The target was the lysozyme inhibitor LprI N-terminal domain-containing protein from Enhygromyxa salina.

Target sequence, whose residues carry no prefix: MTNRVSLSLALLLTTLTLTACGPSADDEAKMKEKMALETARAELMLNAPDCESLEVSLTEFKATNADKLASLDTWWVALGDGAKDKLIEANKAEWDRQSGAMIKASACSEALKAGL

Starting antibody Fv, with heavy (H:) and light (L:) chains each numbered sequentially: VH: EVKLHQSGAELVNPGASVKISCKAPGYGFSHNFIEWVKQRPGHGLEWIGEIRLSSGKANYNEKFKDKATFTADTSSNTAYMQLSSLTSDDSAVYYCAKSPFAYWGQGTTVTVSS VL: DIELTQSPSSMYASLGERVTITCKASQDVNDLLNWFQQKPGKSPKTLIYHSDILGDGVPSRFSGSGSGQDYSLIISSLEFEDMGIYYCLQHLSLPNTFGGGTKLELK

Predicted complex (target, then binder):
């Protein structure tokens, strides 16, 4: 009999989930990197004087950060929904700010909507 | 303009069920929750719960856990709320909103006949 | 559950007046506080999210401020179209909860 982890298969899975509730340290580091890039993008969206300047800024942002964005997107897509939920909840204030900025910016063009 | 589109008004008998739809725009919002809100005539706003379109993960207000059931269709970007065992207390306007409550649907009026 | 107490519950104000509506949370909500306007027969409209970010198409006379447990919605110069009911919402901790509303009417 393992101690608390082996009480039952369902409890073991639940206990392992609860015991490993947090994402891995690597996932937390990638999330920090993701949030930093998305904060920078959100500032572009919030501070743009018009849609044309925003389009230019976002195009430049995407080009400048292309490799890092692609790497983080690959990681994020592969991440399980449970881990995504925990990472989002741990960063909820900044997540909501960035999501709101992206929604506001999507009024400028369908391309910006798709980029969300 | 980013907007959510809800299904039309419902007139239903007591004890019946109704299913309300909420279509969200675009692809990039699938990781955000669709929020469900109730407003009885002359009353304030009450949070029912939420569902994430990408995963179907739902969180319910305990008050509504036996009343509301959420589902999602990610291919159509549509969330659904089913209200069961309807009574006159369920007569209300039901709203959906996109997390972080930035945009709202137009509302769906449910009227439970007596 | 986090309770939100709005003050005042109703008020009268004159055109051009600066209006302040407050929302006090029973615990820290970490700026995850939104403000909505609702006119009769209409859906809520988001004025402010994340305590101080203006919603889409919202006039600059609206602003939000505050932190922790204490938040304010400010209308710098009241317009006729600003009549309605104003709600705050916290969305830090489930269940998400709304304030009781503030009815704003012209004198």
């Amino acid at each position: 009999m393992t101690n608390r982890v082996s009480l039952s298969l369902a409890l073991l899975l639940t206990t392992l989930t609860l015991t490993a509730c947090g994402p891995s340290a690597d996932d937390e580091a990638k999330m920090k990197e993701k949030m930093a890039l998305e904060t920078a993008r959100a500032e572009l969206m919030l501070n743009a004087p018009d849609c044309e300047s925003l389009e230019v800024s976002l195009t430049e942002f995407k080009a400048t950060n292309a490799d890092k964005l692609a790497s983080l997107d690959t990681w994020w897509v592969a991440l399980g929904d449970g881990a995504k939920d925990k990472l989002i909840e741990a960063n909820k204030a900044e997540w909501d700010r960035q999501s709101g900025a992206m929604i506001k910016a999507s009024a400028c063009s369908e391309a910006l909507k798709a980029g969300l | 303009e980013v907007k959510l589109h809800q299904s039309g008004a419902e007139l239903v008998n007591p004890g019946a069920s109704v299913k309300i739809s909420c279509k969200a725009p675009g692809y990039g919002f699938s990781h955000n929750f669709i929020e469900w809100v109730k407003q009885r005539p002359g009353h304030g706003l009450e949070w029912i719960g939420e569902i994430r379109l990408s995963s179907g993960k739902a969180n319910y207000n305990e008050k509504f856990k036996d009343k509301a059931t959420f589902t999602a269709d990610t291919s159509s970007n549509t969330a659904y709320m089913q209200l069961s065992s309807l009574t006159s207390d369920d007569s209300a306007v039901y709203y959906c909103a996109k997390s972080p409550f930035a945009y709202w649907g137009q509302g769906t009026t449910v009227t439970v006949s007596s | 559950d986090i309770e939100l107490t709005q003050s005042p519950s109703s008020m009268y104000a004159s055109l051009g007046e600066r209006v302040t509506i407050t929302c006090k949370a029973s615990q820290d909500v970490n700026d995850l506080l939104n403000w909505f306007q609702q006119k009769p027969g209409k859906s809520p409209k988001t004025l402010i999210y994340h305590s101080d970010i203006l919603g889409d198409g919202v006039p600059s006379r609206f602003s939000g401020s505050g932190s922790g447990q204490d938040y304010s919605l400010i209308i710098s110069s009241l317009e006729f179209e600003d009549m309605g009911i104003y709600y705050c919402l916290q969305h830090l901790s489930l269940p998400n909860t709304f304030g009781g509303g503030t009815k704003l009417e012209l004198k």

Every structure and outcome here reflects a computer model's view of the interface, and none was measured in a lab.

## Round 1: Arginine in CDR-H2

The first replacement was H:S55→R. The starting design could not be placed reliably on the target, so the serine had no known partners. In the variant, predicted recognition of the target was about the same. Its placement was also uncertain, and the starting design remained the incumbent, the best so far.

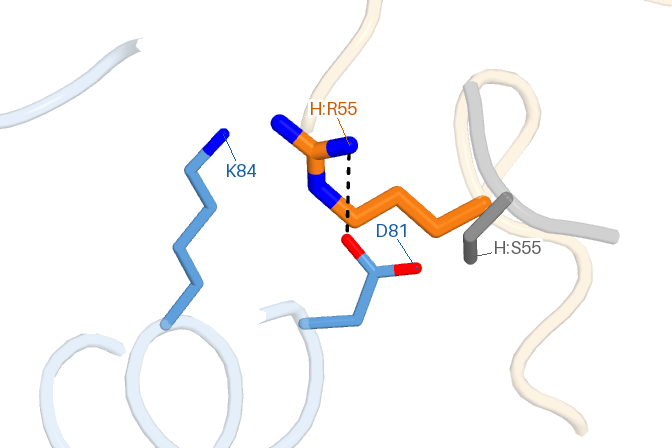
H:S55→R near target D81 and K84, with the old side chain in gray, the new one in orange and target residues in blue. In every panel, a dashed line is a polar contact in that particular model; some don't hold up in repeat predictions, and the text doesn't count them.

## Round 2: Two heavy-chain loops

H:G28→L and H:N32→H in CDR-H1 came with H:S55→D in CDR-H2, all at positions without established contacts. The computed verdict on this variant was detrimental. No dependable binding geometry emerged to explain why, and the incumbent stayed.

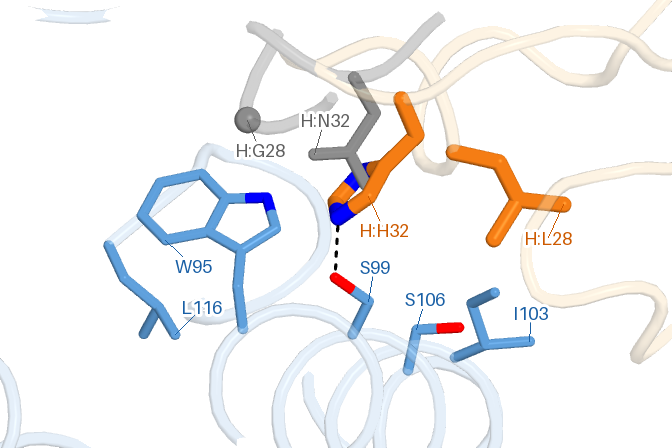
H:N32→H and H:G28→L with target W95, S99, I103, S106 and L116.

## Round 3: Valine, glutamate and isoleucine

H:S55→V joined L:D56→E in CDR-L2 and L:H91→I in CDR-L3, again with the old residues' partners unknown. Compared with the incumbent, the trio produced looser predicted binding. The complex was still too uncertain to suggest a cause, and all three were dropped.

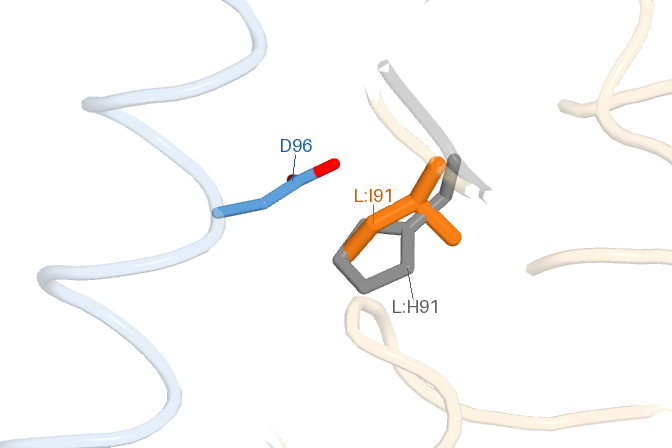
L:H91→I near target D96, with the old binder superimposed on the new pose.

## Round 4: CDR-H3 and two light-chain loops

This round combined H:S99→V in CDR-H3, L:N30→Y in CDR-L1 and L:H91→S. None of the original residues had assignable contacts. My read of the prediction was a probable loss in affinity. With no trustworthy structure, the loss went unexplained, and the starting design carried on.

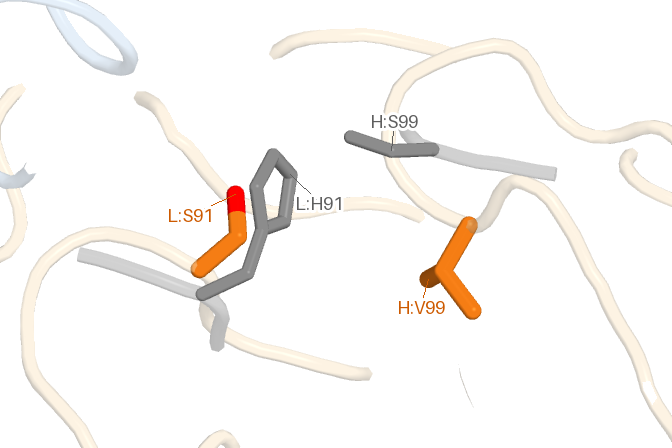
L:H91→S and H:S99→V, with the old binder superimposed on the new pose and no target residue near enough to draw.

## Round 5: Lysine to phenylalanine

H:K57→F exchanged a flexible, positively charged CDR-H2 residue, its partners unknown, for an aromatic one. In this variant, modelled recognition of the target was better, and it became the incumbent.

The antibody now had a defined position, with H:F57 resting against target D85 and E89. Lysine might seem the natural neighbour for two acids, but a flat, rigid ring may have fitted better against their carbon stems, which sat one helical turn apart.

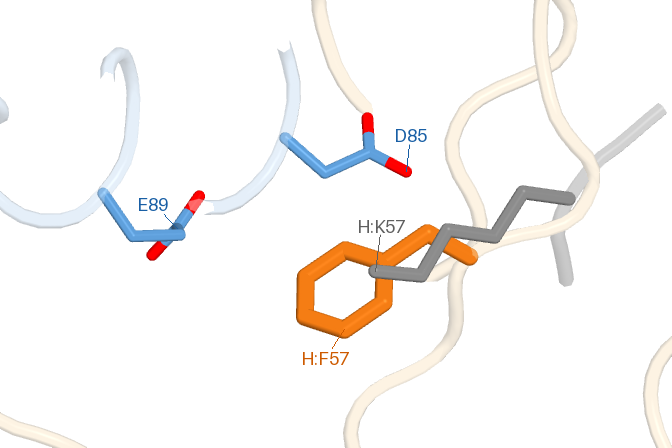
H:K57→F beside target D85 and E89.

## Round 6: Three smaller side chains

The replacements were H:Y27→S in CDR-H1, H:F57→V and L:I53→T in CDR-L2. In the incumbent, H:Y27 lay against target L116, H:F57 against D85 and E89, and L:I53 against L46. The predicted verdict was severely detrimental, and the set was discarded.

The antibody no longer had a reliable placement. Shrinking three contact residues at once plausibly removed too much packing surface, though their separate shares were unknown.

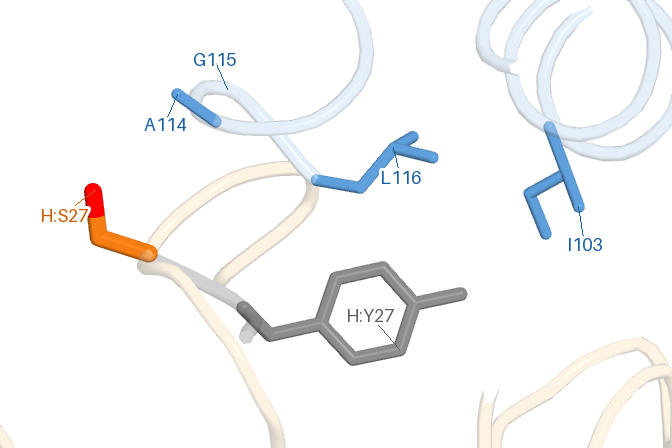
H:Y27→S with target I103, A114, G115 and L116.

## Round 7: One replacement in each heavy-chain loop

Next came H:G28→S, H:R52→I and H:P100→L. The glycine shared a backbone hydrogen bond with target A114, the arginine formed salt bridges with D85 and E89 while touching I88, and the proline met D96. Against the incumbent, these replacements produced far looser computed binding, and none was kept.

The new contacts could not be resolved. Isoleucine cannot form salt bridges, which made H:R52→I a reasonable suspect, but replacing glycine and proline could also have reshaped their loops.

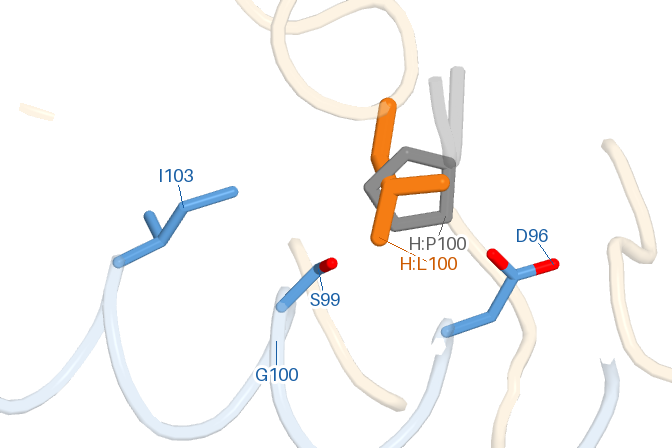
H:P100→L with target D96, S99, G100 and I103.

## Round 8: Leucine and valine

H:F57→L altered the ring beside target D85 and E89, while L:I53→V shortened the side chain touching L46. I read the modelled result as a probable drop in affinity, and the incumbent held.

H:L57 kept the contact with D85 but not E89, and L:V53 only grazed L46 and R97. Both remained hydrophobic, so reach and shape probably mattered at one or both positions.

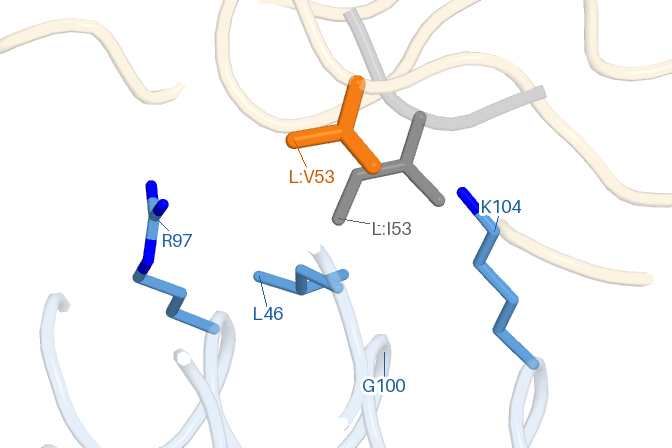
L:I53→V with target L46, R97, G100 and K104.

## Round 9: Methionine and histidine

H:S55→M was paired with H:Y103→H in CDR-H3. The serine sat against target D81 and hydrogen-bonded to D85, and the tyrosine leaned on target I103. Predicted recognition in this variant was much poorer, so the pair was dropped.

No convincing arrangement of the complex remained. Methionine lacks serine's hydroxyl and histidine offers less hydrophobic surface than tyrosine, so either could have contributed.

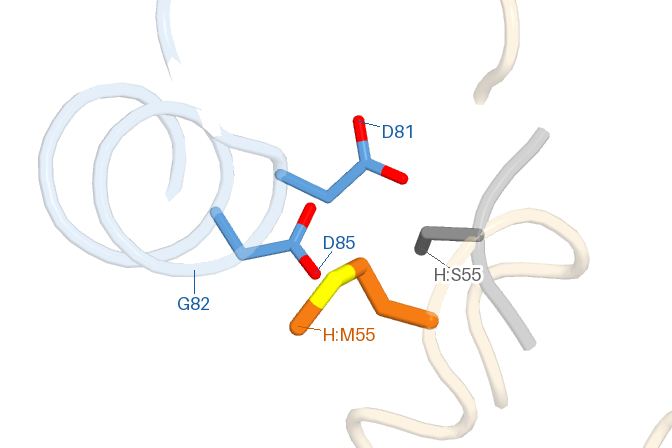
H:S55→M near target D81, G82 and D85.

## Round 10: Two asparagines and an aspartate

This variant carried H:N32→S, L:N30→H and, in CDR-L2, L:D52→I. H:N32 had hydrogen-bonded to target W95 and S99, whereas L:N30 only brushed A93 and L:D52 only brushed R97. The computed verdict was strongly detrimental, leaving the incumbent in place.

The binding geometry became uncertain. Serine may have been too short to keep the asparagine's hydrogen bonds, but the light-chain replacements could not be ruled out.

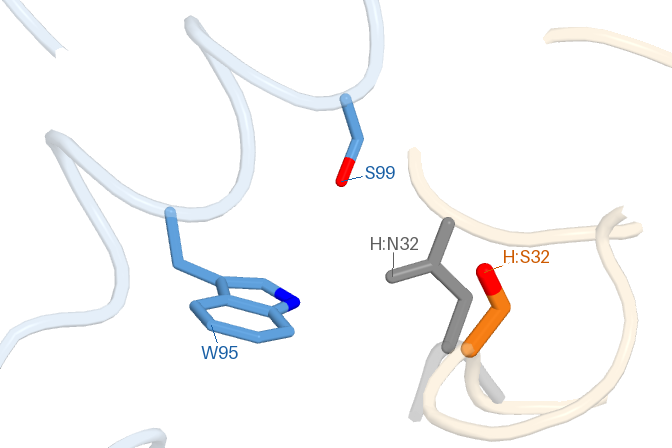
H:N32→S beside target W95 and S99.

## Round 11: Tryptophan, leucine and glutamate

H:F33→W in CDR-H1 came with H:F57→L and, in CDR-L1, L:L32→E. Beforehand, H:F33 touched target E89, H:F57 covered D85 and E89, and L:L32 nestled against K92 and A93. Relative to the incumbent, the combination produced much looser predicted binding and was rejected.

The model could not settle on a placement. A bulkier ring at H:33, a lost ring at H:57 and a new charge at a packing position were all plausible causes.

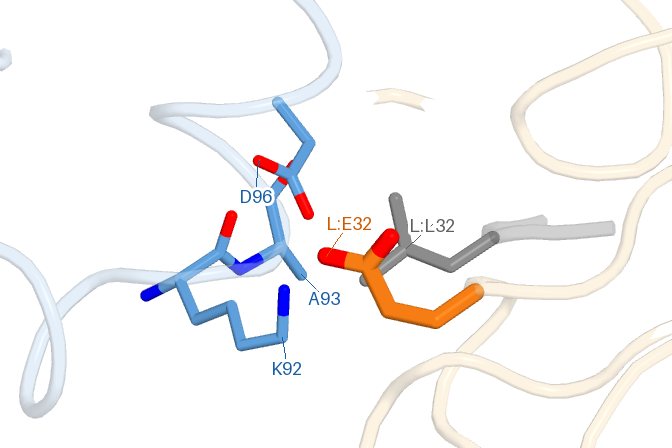
L:L32→E with target K92, A93 and D96.

## Round 12: A hydroxyl and a carboxylate

H:F33→Y added a hydroxyl to the ring touching target E89, and L:N30→E replaced the asparagine that skimmed A93. My read of this prediction was a probable large gain in affinity. Both replacements entered the incumbent.

H:Y33 hydrogen-bonded to E89 and lay against K92, while L:E30 made a backbone hydrogen bond with R97. Elsewhere, H:E50 gained a salt bridge to K92, H:N59 gained a hydrogen bond to E89, and L:L32 traded K92 for R97. H:N32 lost its bond to W95, and H:P100 left D96. The richer polar network probably outweighed those losses, though neither replacement could be credited alone.

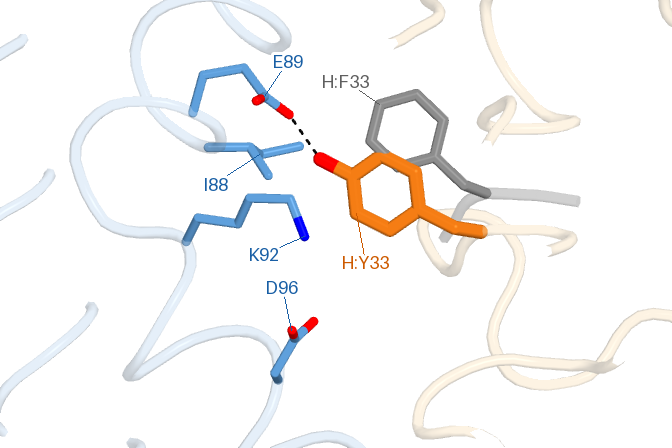
H:F33→Y with target I88, E89, K92 and D96.

## Round 13: CDR-H1 and CDR-L3

The replacements were H:S30→N, H:H31→N and L:N96→Y. Of the old residues, only H:H31 had a steady partner, target W95. In this variant, predicted recognition was better, and all three were carried forward.

L:Y96 hydrogen-bonded to target K92, H:N30 lightly touched W95, and H:N31 had no lasting contact. Tyrosine's longer reach may have more than repaid the reduced packing at W95, but it was never tested by itself.

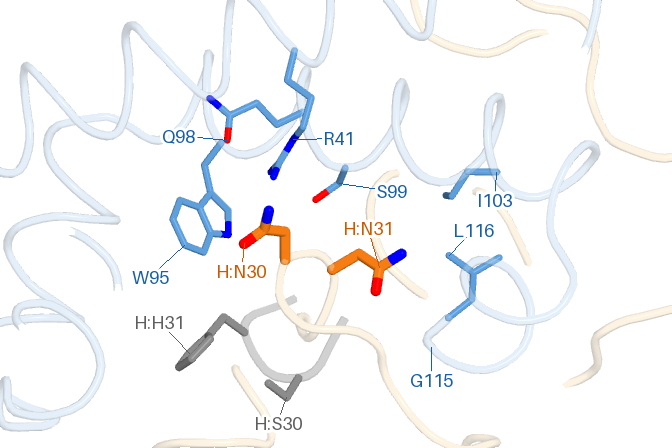
H:H31→N and H:S30→N with target residues including W95, Q98, S99 and I103, with the old binder superimposed on the new pose.

## Round 14: Proline to isoleucine

H:P100→I changed the CDR-H3 proline, which by then rested on target I103. The modelled verdict was detrimental, and proline stayed.

The isoleucine met target D96 instead. H:Y103 gained contact with L116 and L:Y96 gained a hydrogen bond to D96, but the framework residue L:Y49 lost its bond to the backbone of target G100. The added contacts evidently did not compensate. Proline's compact, rigid ring may have held the loop in a suitable shape, which would also fit the leucine variant in round 7.

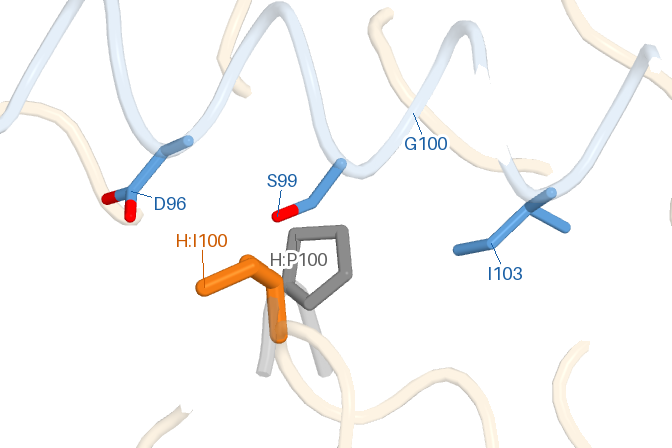
H:P100→I with target D96, S99, G100 and I103.

## Round 15: Serine to aspartate

H:S55→D, this time alone, replaced the serine that touched target D81 and hydrogen-bonded to D85. Compared with the incumbent, it produced far looser predicted binding and was not kept.

The aspartate put a negative charge close to D85, and H:R52 lost its packing against that residue. Trading a hydrogen bond for repulsion was the likely cause. The opposite charge had brought no benefit in round 1, although that design had no defined interface for arginine to reinforce.

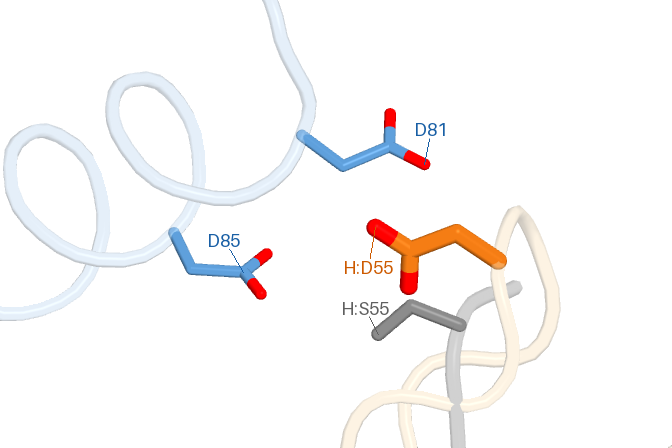
H:S55→D beside target D81 and D85.

## What the predictions favored

The best design came from round 13 and was predicted to bind far better than the start. It carried H:S30→N, H:H31→N, H:F33→Y, H:K57→F, L:N30→E and L:N96→Y.

Final sequence: VH: EVKLHQSGAELVNPGASVKISCKAPGYGFNNNYIEWVKQRPGHGLEWIGEIRLSSGFANYNEKFKDKATFTADTSSNTAYMQLSSLTSDDSAVYYCAKSPFAYWGQGTTVTVSS VL: DIELTQSPSSMYASLGERVTITCKASQDVEDLLNWFQQKPGKSPKTLIYHSDILGDGVPSRFSGSGSGQDYSLIISSLEFEDMGIYYCLQHLSLPYTFGGGTKLELK

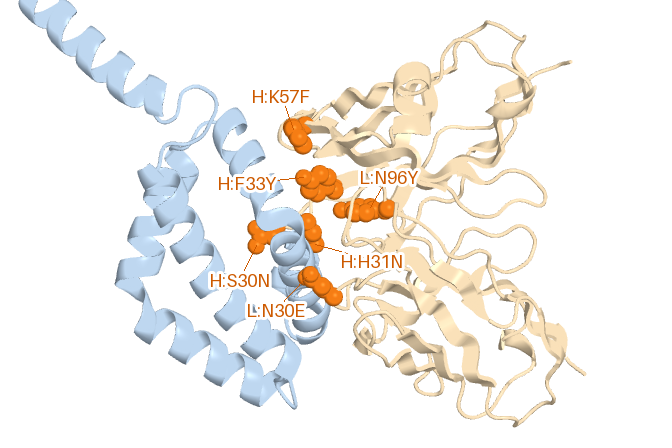
The whole final complex, with the target in pale blue, the binder in pale orange and side chains that differ from the start as orange spheres.

The confidently modelled interface covered a charged, largely helical surface. At the target's acidic stretch of D81, D85 and E89, the predictions favored a positive charge at H:R52, hydrogen-bond donors at H:Y33, H:S55 and H:N59, and an aromatic ring at H:F57, the only gain traced to a single replacement. Target K92 was held by an acid at H:E50 and a hydroxyl at L:Y96, with H:Y33 and L:L94 lying alongside.

Farther along, the favored design met target D96 with hydrogen bonds from L:H50 and L:H91, and paired the acids L:E30 and L:D56 with R97 and K113, respectively. L:Y49 bonded to the target backbone, while nonpolar side chains supplied close fit: L:L32 at A93 and R97, L:I53 at K104, and H:P100 at I103.

The clearest things to avoid were aspartate at H:55 and isoleucine in place of H:P100, each tested alone. With less certainty about individual causes, the predictions also disfavored combinations that removed the H:F57 ring or the H:R52 charge, shortened H:N32 or L:I53, or put an acid at L:32.